# Editing a minibinder against a HypC/HybG/HupF family chaperone

The target was a HypC/HybG/HupF family hydrogenase formation chaperone from a Chloroflexota bacterium.

Target sequence: MCRAEPREVLQLDDGRAQVLYDGEPRWVAANGMPALVPGDYVVVYAGEAIELMDRDEAEDILRFNAQLEQMLEEAST

Starting binder and first template: PRRRLSRAEVLAIVDRILDEAERRVRRVERRFLRRRGRGGRARRSAERTIRLLLEQARETLRRLADMHPEYREVIEAFL

Folding the sequences together gives this model.
Amino acid sequence: MCRAEPREVLQLDDGRAQVLYDGEPRWVAANGMPALVPGDYVVVYAGEAIELMDRDEAEDILRFNAQLEQMLEEAST
Amino acid sequence: PRRRLSRAEVLAIVDRILDEAERRVRRVERRFLRRRGRGGRARRSAERTIRLLLEQARETLRRLADMHPEYREVIEAFL
């Protein structure tokens, strides 16, 4: 349902992580991930960071998503 | 004048989507083979990434079919 896109961590604050969500910073719960640092990528579910994603994998997904959007833009009439 | 893609042009876009998805899946598989001695974590990570790539490709094909409903049946044959 929701797009399973990796979210970059921008900053951290006492059990919360600020992530980039559709180009806008948003705070999500991160109590289960105390070792997060800015620049990490996370999977977000129901307002919570639930899993760290490897940087190479996150970059693969983000780059692919951008290419797909470009192809759809080129397919517009 | 109204611009409208031909069947061949739409199918070329389908081919580009699928070719790119395949290239990215192959990259993930190669990375996993280099890392498979790291146990279940490397396998789970590769499997998750491949699922996400394929899901994104399938969703993109659905969006293309919505943009060009005259070719929906031929596009959806690739889902």

All structures and binding effects described here were computed, not measured.

## L53→S + L64→N + H68→Y

L53→S + L64→N + H68→Y was predicted to be strongly deleterious. In the template, binder L53 lay against target I61 and F64, L64 against target L72, and H68 hydrogen-bonded to the backbone of target A75. The variant could not be placed reliably, so its contacts were unknown. Making both helix 2 leucines small and polar plausibly removed hydrophobic support.

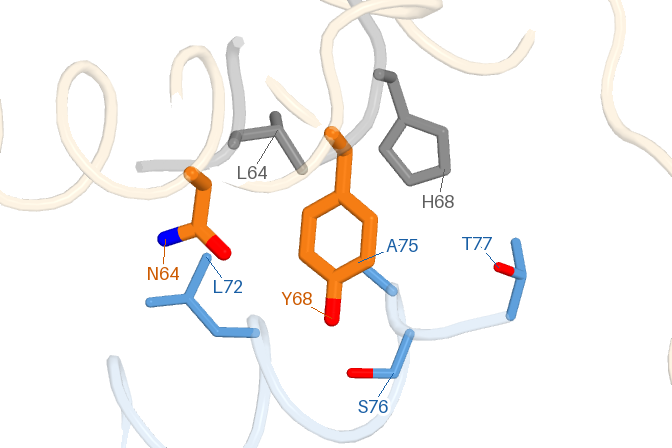
H68→Y and L64→N, overlaid on the template's pose near target L72 and A75, with old side chains gray, new ones orange and target residues blue. These views use one predicted model apiece and draw its polar contacts as dashes; only those that persist from model to model count as bonds in the text.

## Q56→K + T60→L

Q56→K + T60→L was predicted to diminish binding. On helix 2, K56 kept the glutamine's contacts with target F64 and N65 and added a salt bridge to target E69. L60, like the threonine, met target L68 and L72. Farther away, binder R16 lost its salt bridge to target E74 and binder L5 left target A75, suggesting that the longer side chains shifted the fit.

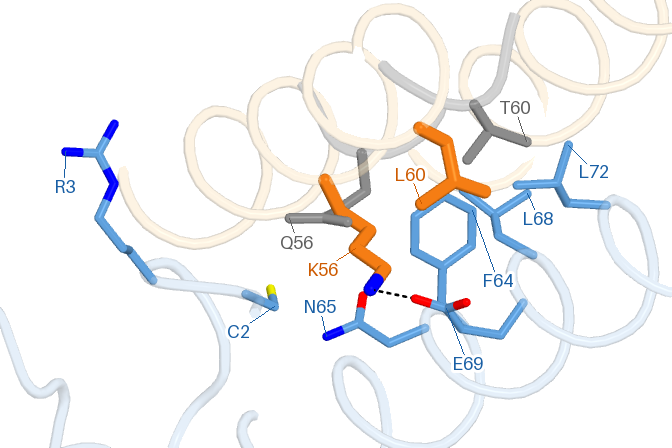
Q56→K and T60→L beside target F64, N65, L68, E69 and L72.

## I17→V + T49→R

The prediction for I17→V + T49→R was deleterious. On helix 1, the shorter V17 still reached target L68 but no longer M71. On helix 2, R49 formed salt bridges with target E51 and E57, but gave up the threonine's contact with target I61, and binder S45 switched from target E57 to E51. The new charge pairs apparently did not repay these disturbances.

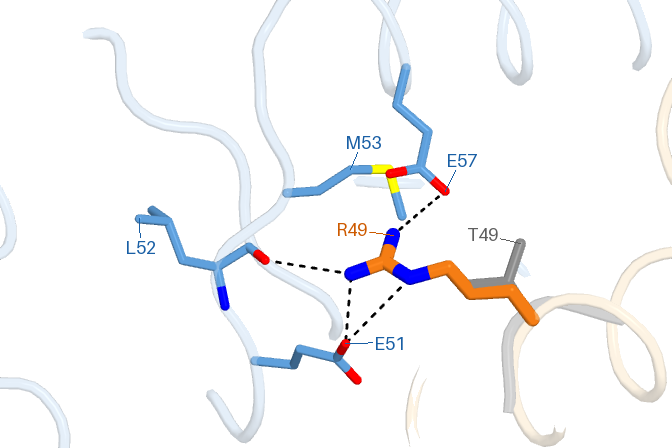
T49→R near target E51, L52, M53 and E57, with the template overlaid on the new pose.

## R4→N + R27→L + R63→A

R4→N + R27→L + R63→A diminished predicted binding. The binder's loop residue R4 had only grazed target T77, but R27 and R63 had formed salt bridges with target D60 and E69, respectively. Of the replacements, only A63 held a steady contact, with target L72. Removing positive charge opposite this acidic helix was a likely cost.

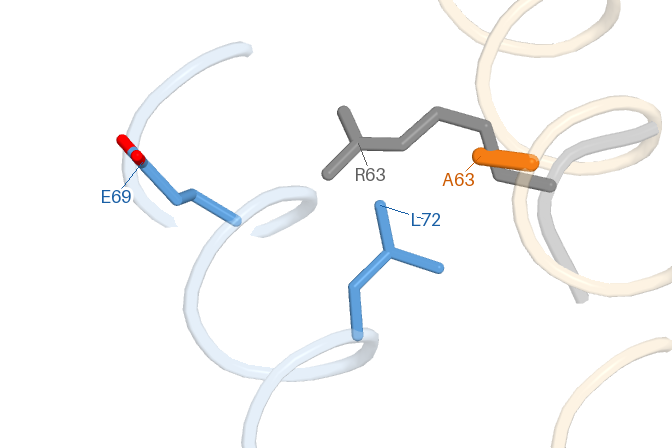
R63→A beside target E69 and L72.

## E20→I + T60→V

E20→I + T60→V was predicted to diminish binding sharply. I20 on helix 1 retained target F64 and Q67 and added M71, while V60 stayed against target L68 and L72. Binder R16 lost its salt bridge to target E74, but the contacts otherwise did little to explain so large a drop.

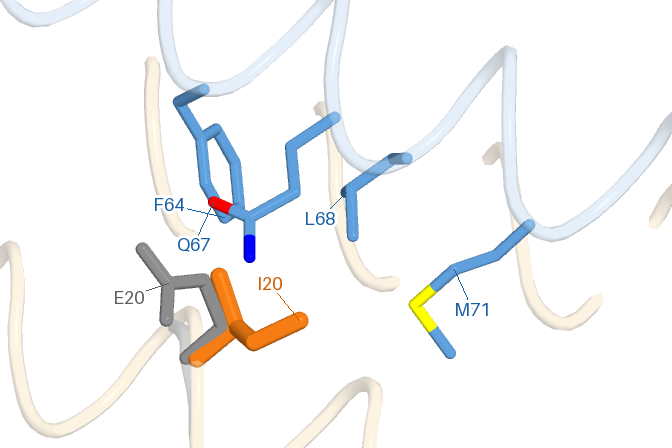
E20→I among target F64, Q67, L68 and M71.

## R31→H + L53→E

R31→H + L53→E was predicted to be deleterious. The binder adopted another pose, in which position 31 moved from target D56 and D60 to target Y45 and I50. E53 merely brushed target A4. A carboxylate probably suited the leucine's hydrophobic site at target I61 and F64 poorly. The starting binder remained the template.

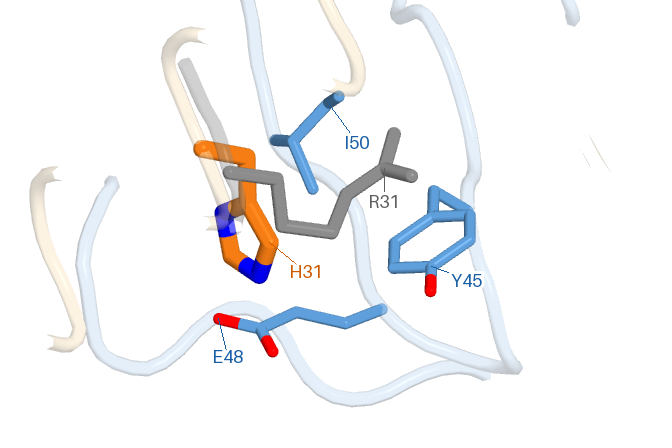
R31→H near target Y45, E48 and I50, with the template overlaid on the new pose.

## R24→Y + L53→H

R24→Y + L53→H was predicted to boost binding. On helix 1, R24 had sat close to the like charge of target R63. Tyrosine removed that pairing, preserved the contact with target F64 and the hydrogen bond to target Q67, and also rested on target D60. H53 covered target I61 and F64 as leucine had. Relief of repulsion was a plausible cause, although neither edit was tested alone. Both entered the template.

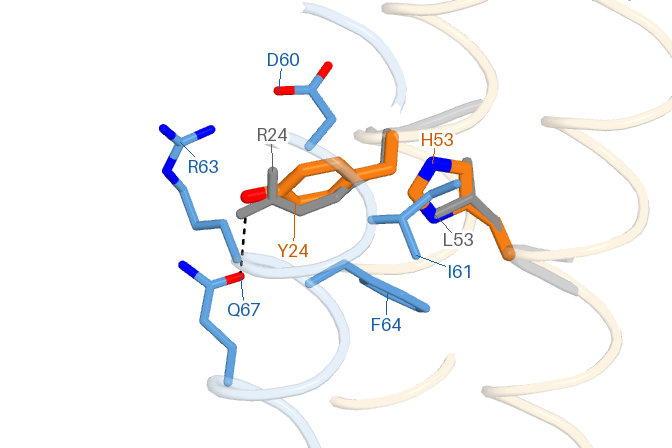
R24→Y and L53→H with target D60, I61, R63, F64 and Q67.

## Q56→N + R63→Q + H68→W

Q56→N + R63→Q + H68→W was predicted to be neutral. N56 left target F64 for the target's N-terminal loop, hydrogen-bonding to its A4 backbone as well as to target N65. Q63 exchanged the salt bridge with target E69 for a hydrogen bond to target R3, and W68 kept the bond to the target A75 backbone. Gains and losses may have cancelled, and the template stood.

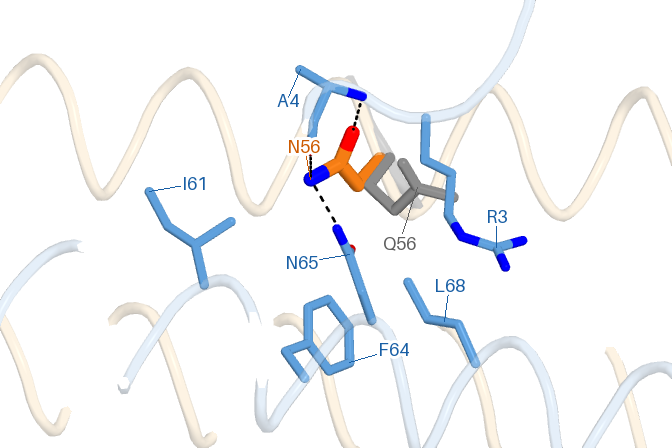
Q56→N near target R3, A4, F64 and N65.

## L52→M + E55→H + Q56→N

The prediction for L52→M + E55→H + Q56→N was beneficial. M52 extended the leucine's contacts from target A4 and I61 to E5 and M53. Where E55 had lacked a steady partner, H55 hydrogen-bonded to the target C2 backbone and lay against target R3 and A4. N56 again bonded to target A4 and N65. Together, these helix 2 edits seemed to secure the target's N-terminal loop, and all were carried forward.

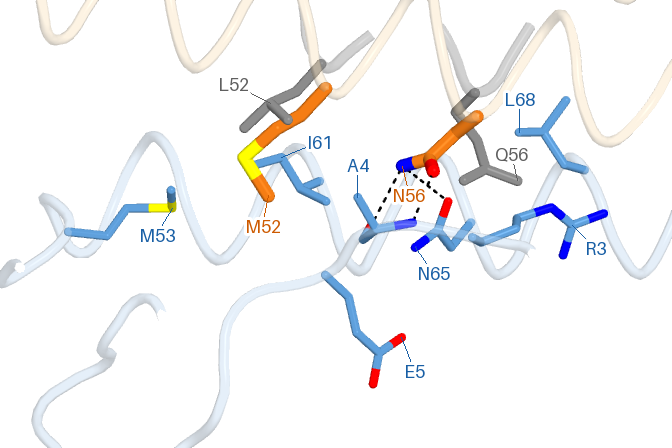
Q56→N and L52→M with target R3, A4, E5, M53, I61 and N65.

## A21→V + T49→S

A21→V + T49→S left predicted binding essentially unchanged and was not adopted. V21 on helix 1 touched target F64 just as alanine had. S49 kept the hydrogen bond to target E57 but lost the threonine's packing against target E57 and I61, which suggested that this packing was dispensable.

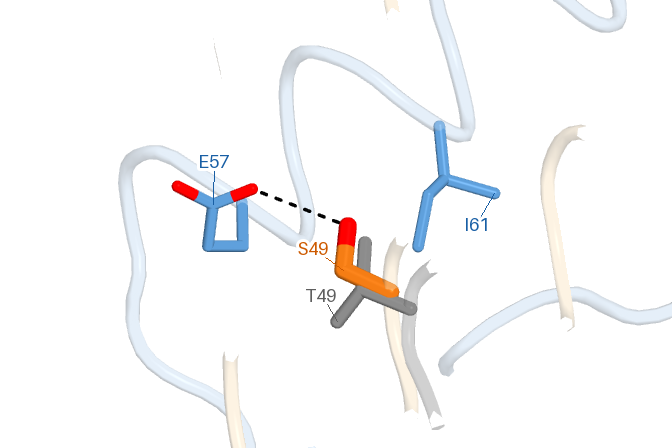
T49→S beside target E57 and I61.

## E20→M + A21→R

A neutral effect was predicted for E20→M + A21→R. M20 added target Q67 to the glutamate's contacts with target F64 and M71, while R21, despite its size and charge, still met only target F64. These positions appeared to accept long, flexible side chains without profiting, and neither edit was kept.

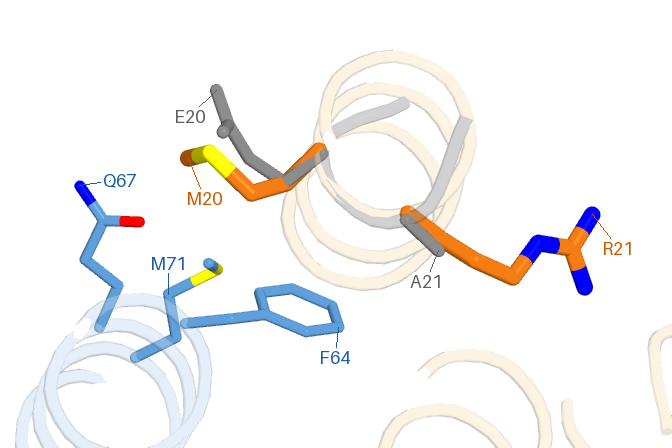
E20→M and A21→R beside target F64, Q67 and M71.

## R31→H + R48→Y + T49→A

R31→H + R48→Y + T49→A was predicted to be beneficial. H31 traded a salt bridge with target D60 for a hydrogen bond to target D54 and contact with target E57. Y48 lay on the target's strand residues V43 and E51, while binder R44 took over the salt bridge from R48 to that glutamate. A49 touched target E57 without the old hydrogen bond, and binder R41 reached target L52. A better fit along the strands may explain the gain. This variant became the template.

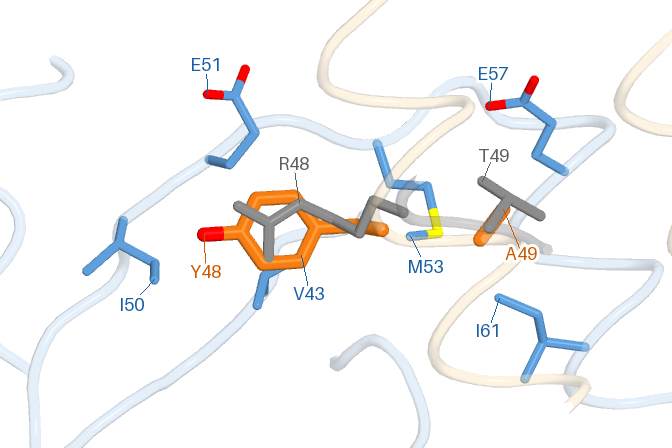
R48→Y and T49→A with target V43, E51, M53, E57 and I61.

## R44→N + M52→R + T60→I

R44→N + M52→R + T60→I greatly diminished predicted binding. The pose changed: N44 lost target E51, and I60 met target M1 instead of R3, L68 and L72. Binder M52 had nestled among target A4, V43, M53 and I61, whereas R52 ended up near the like charge of target R3. That hydrophobic site probably could not accommodate a charge, though the other edits may have contributed.

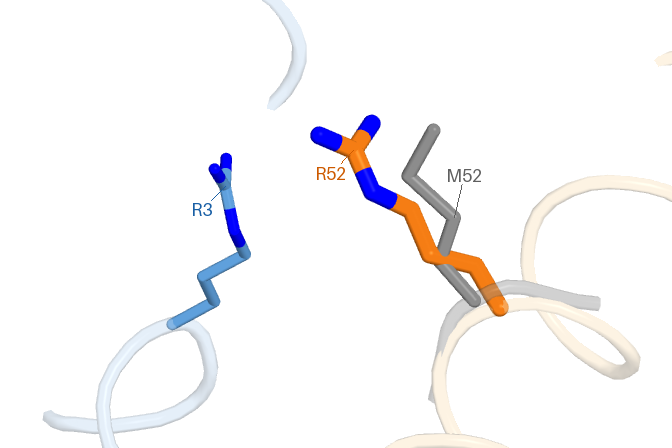
M52→R near target R3, with the template overlaid on the new pose.

## R16→F + Y24→F

R16→F + Y24→F was predicted to be highly deleterious. F16 stayed on target M71 but could not replace the salt bridge to target E74. Lacking a hydroxyl, F24 lost the hydrogen bond to target Q67 and moved from target F64 to I61, still touching D60. Binder A21 also left target F64. The lost polar links may have held helix 1 in register.

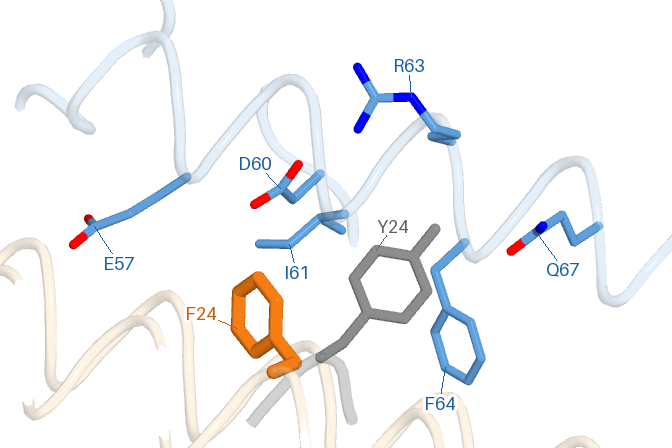
Y24→F among target D60, I61, F64 and Q67.

## R35→A + R44→Y + S45→A

R35→A + R44→Y + S45→A was predicted to diminish binding severely. A35 lost the salt bridge to target E57, and Y44 touched target E51 without pairing with its charge. A45 could not make the serine's hydrogen bonds to target E57 and the D54 backbone. Stripping this acidic patch of several partners at once was the likely cause.

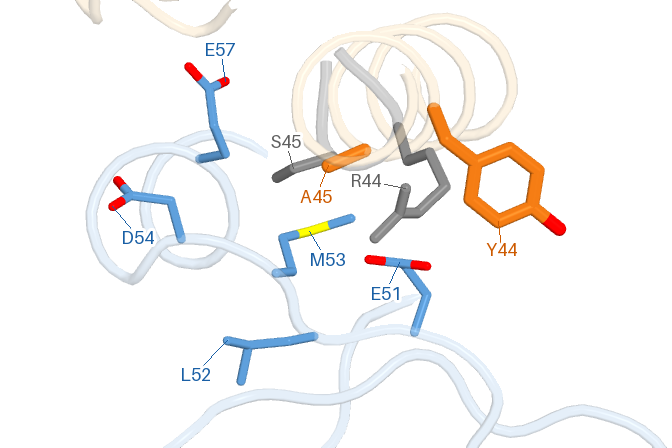
S45→A and R44→Y near target E51, L52, D54 and E57.

## Y24→H + R44→K

Y24→H + R44→K came out neutral in the prediction, leaving the template in place. Unlike phenylalanine, H24 preserved the contact with target F64 and the hydrogen bond to target Q67, and both it and binder H53 bonded to target D60. K44 remained against target E51 without the salt bridge. A hydrogen-bonding ring seemed sufficient at position 24.

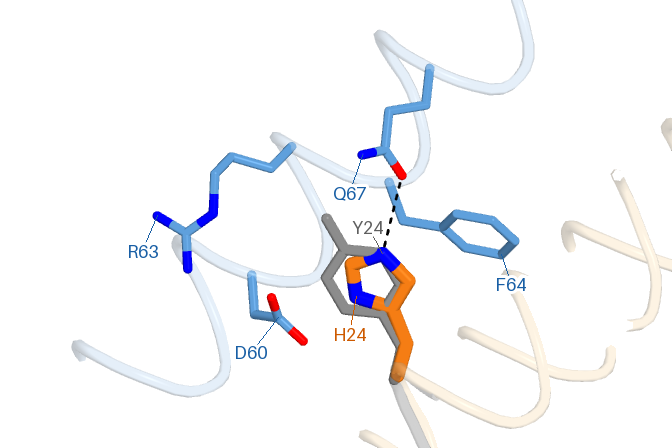
Y24→H with target D60, R63, F64 and Q67.

## Y24→H + R27→S + R44→N

Y24→H + R27→S + R44→N was predicted to be neutral and was not carried forward. S27 gave up the salt bridge to target D60, but binder H24 and H53 hydrogen-bonded to that aspartate, perhaps compensating. N44 replaced the salt bridge to target E51 with a hydrogen bond. Its tolerance here suggested that R44→N had not driven the earlier large loss.

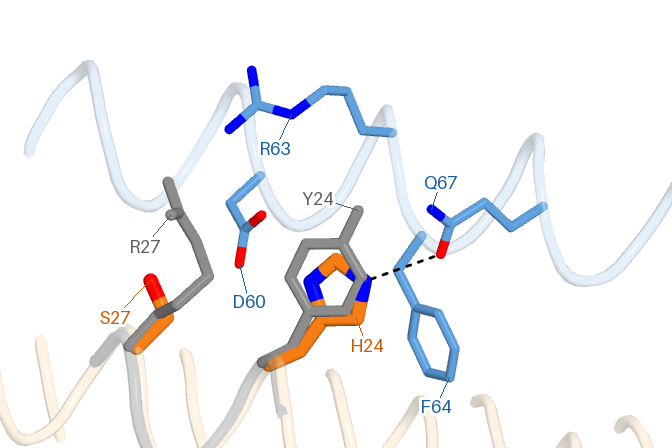
Y24→H and R27→S with target D60, R63, F64 and Q67.

## What the target wants from a binder

The best design combined R24→Y + R31→H + R48→Y + T49→A + L52→M + L53→H + E55→H + Q56→N and was predicted to bind far better than the starting binder.

Final sequence: PRRRLSRAEVLAIVDRILDEAERYVRRVERHFLRRRGRGGRARRSAEYAIRMHLHNARETLRRLADMHPEYREVIEAFL

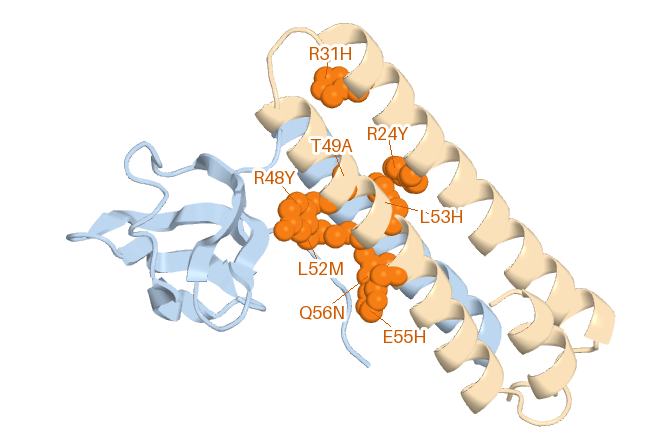
The final complex, with the target pale blue, the binder pale orange and side chains changed from the start as orange spheres.

Because edits always came in groups, preferences at single positions remained inferences. Along the target's helix, the predictions favored hydrogen-bonding rings at binder positions 24 and 53, around target D60 and F64. Binder I17 and L64 supplied hydrophobic cover for target L68 and L72, and binder R16 paired with target E74.

Beside that helix, they favored a flexible hydrophobic side chain at binder position 52, with H55 and N56 bonding to the backbone of the target's N-terminal loop. At the target's strands and acidic patch, they favored binder Y48, a small residue at 49 and polar partners such as H31, R35 and S45. Binder positions 21 and 44 tolerated some variety.

The predictions disfavored variants with arginine at binder position 52, serine or glutamate at 53, or a hydrophobic replacement for T60. They also disfavored exchanging several of the binder's salt bridges and hydrogen bonds for nonpolar side chains, even where the new residues still touched the target.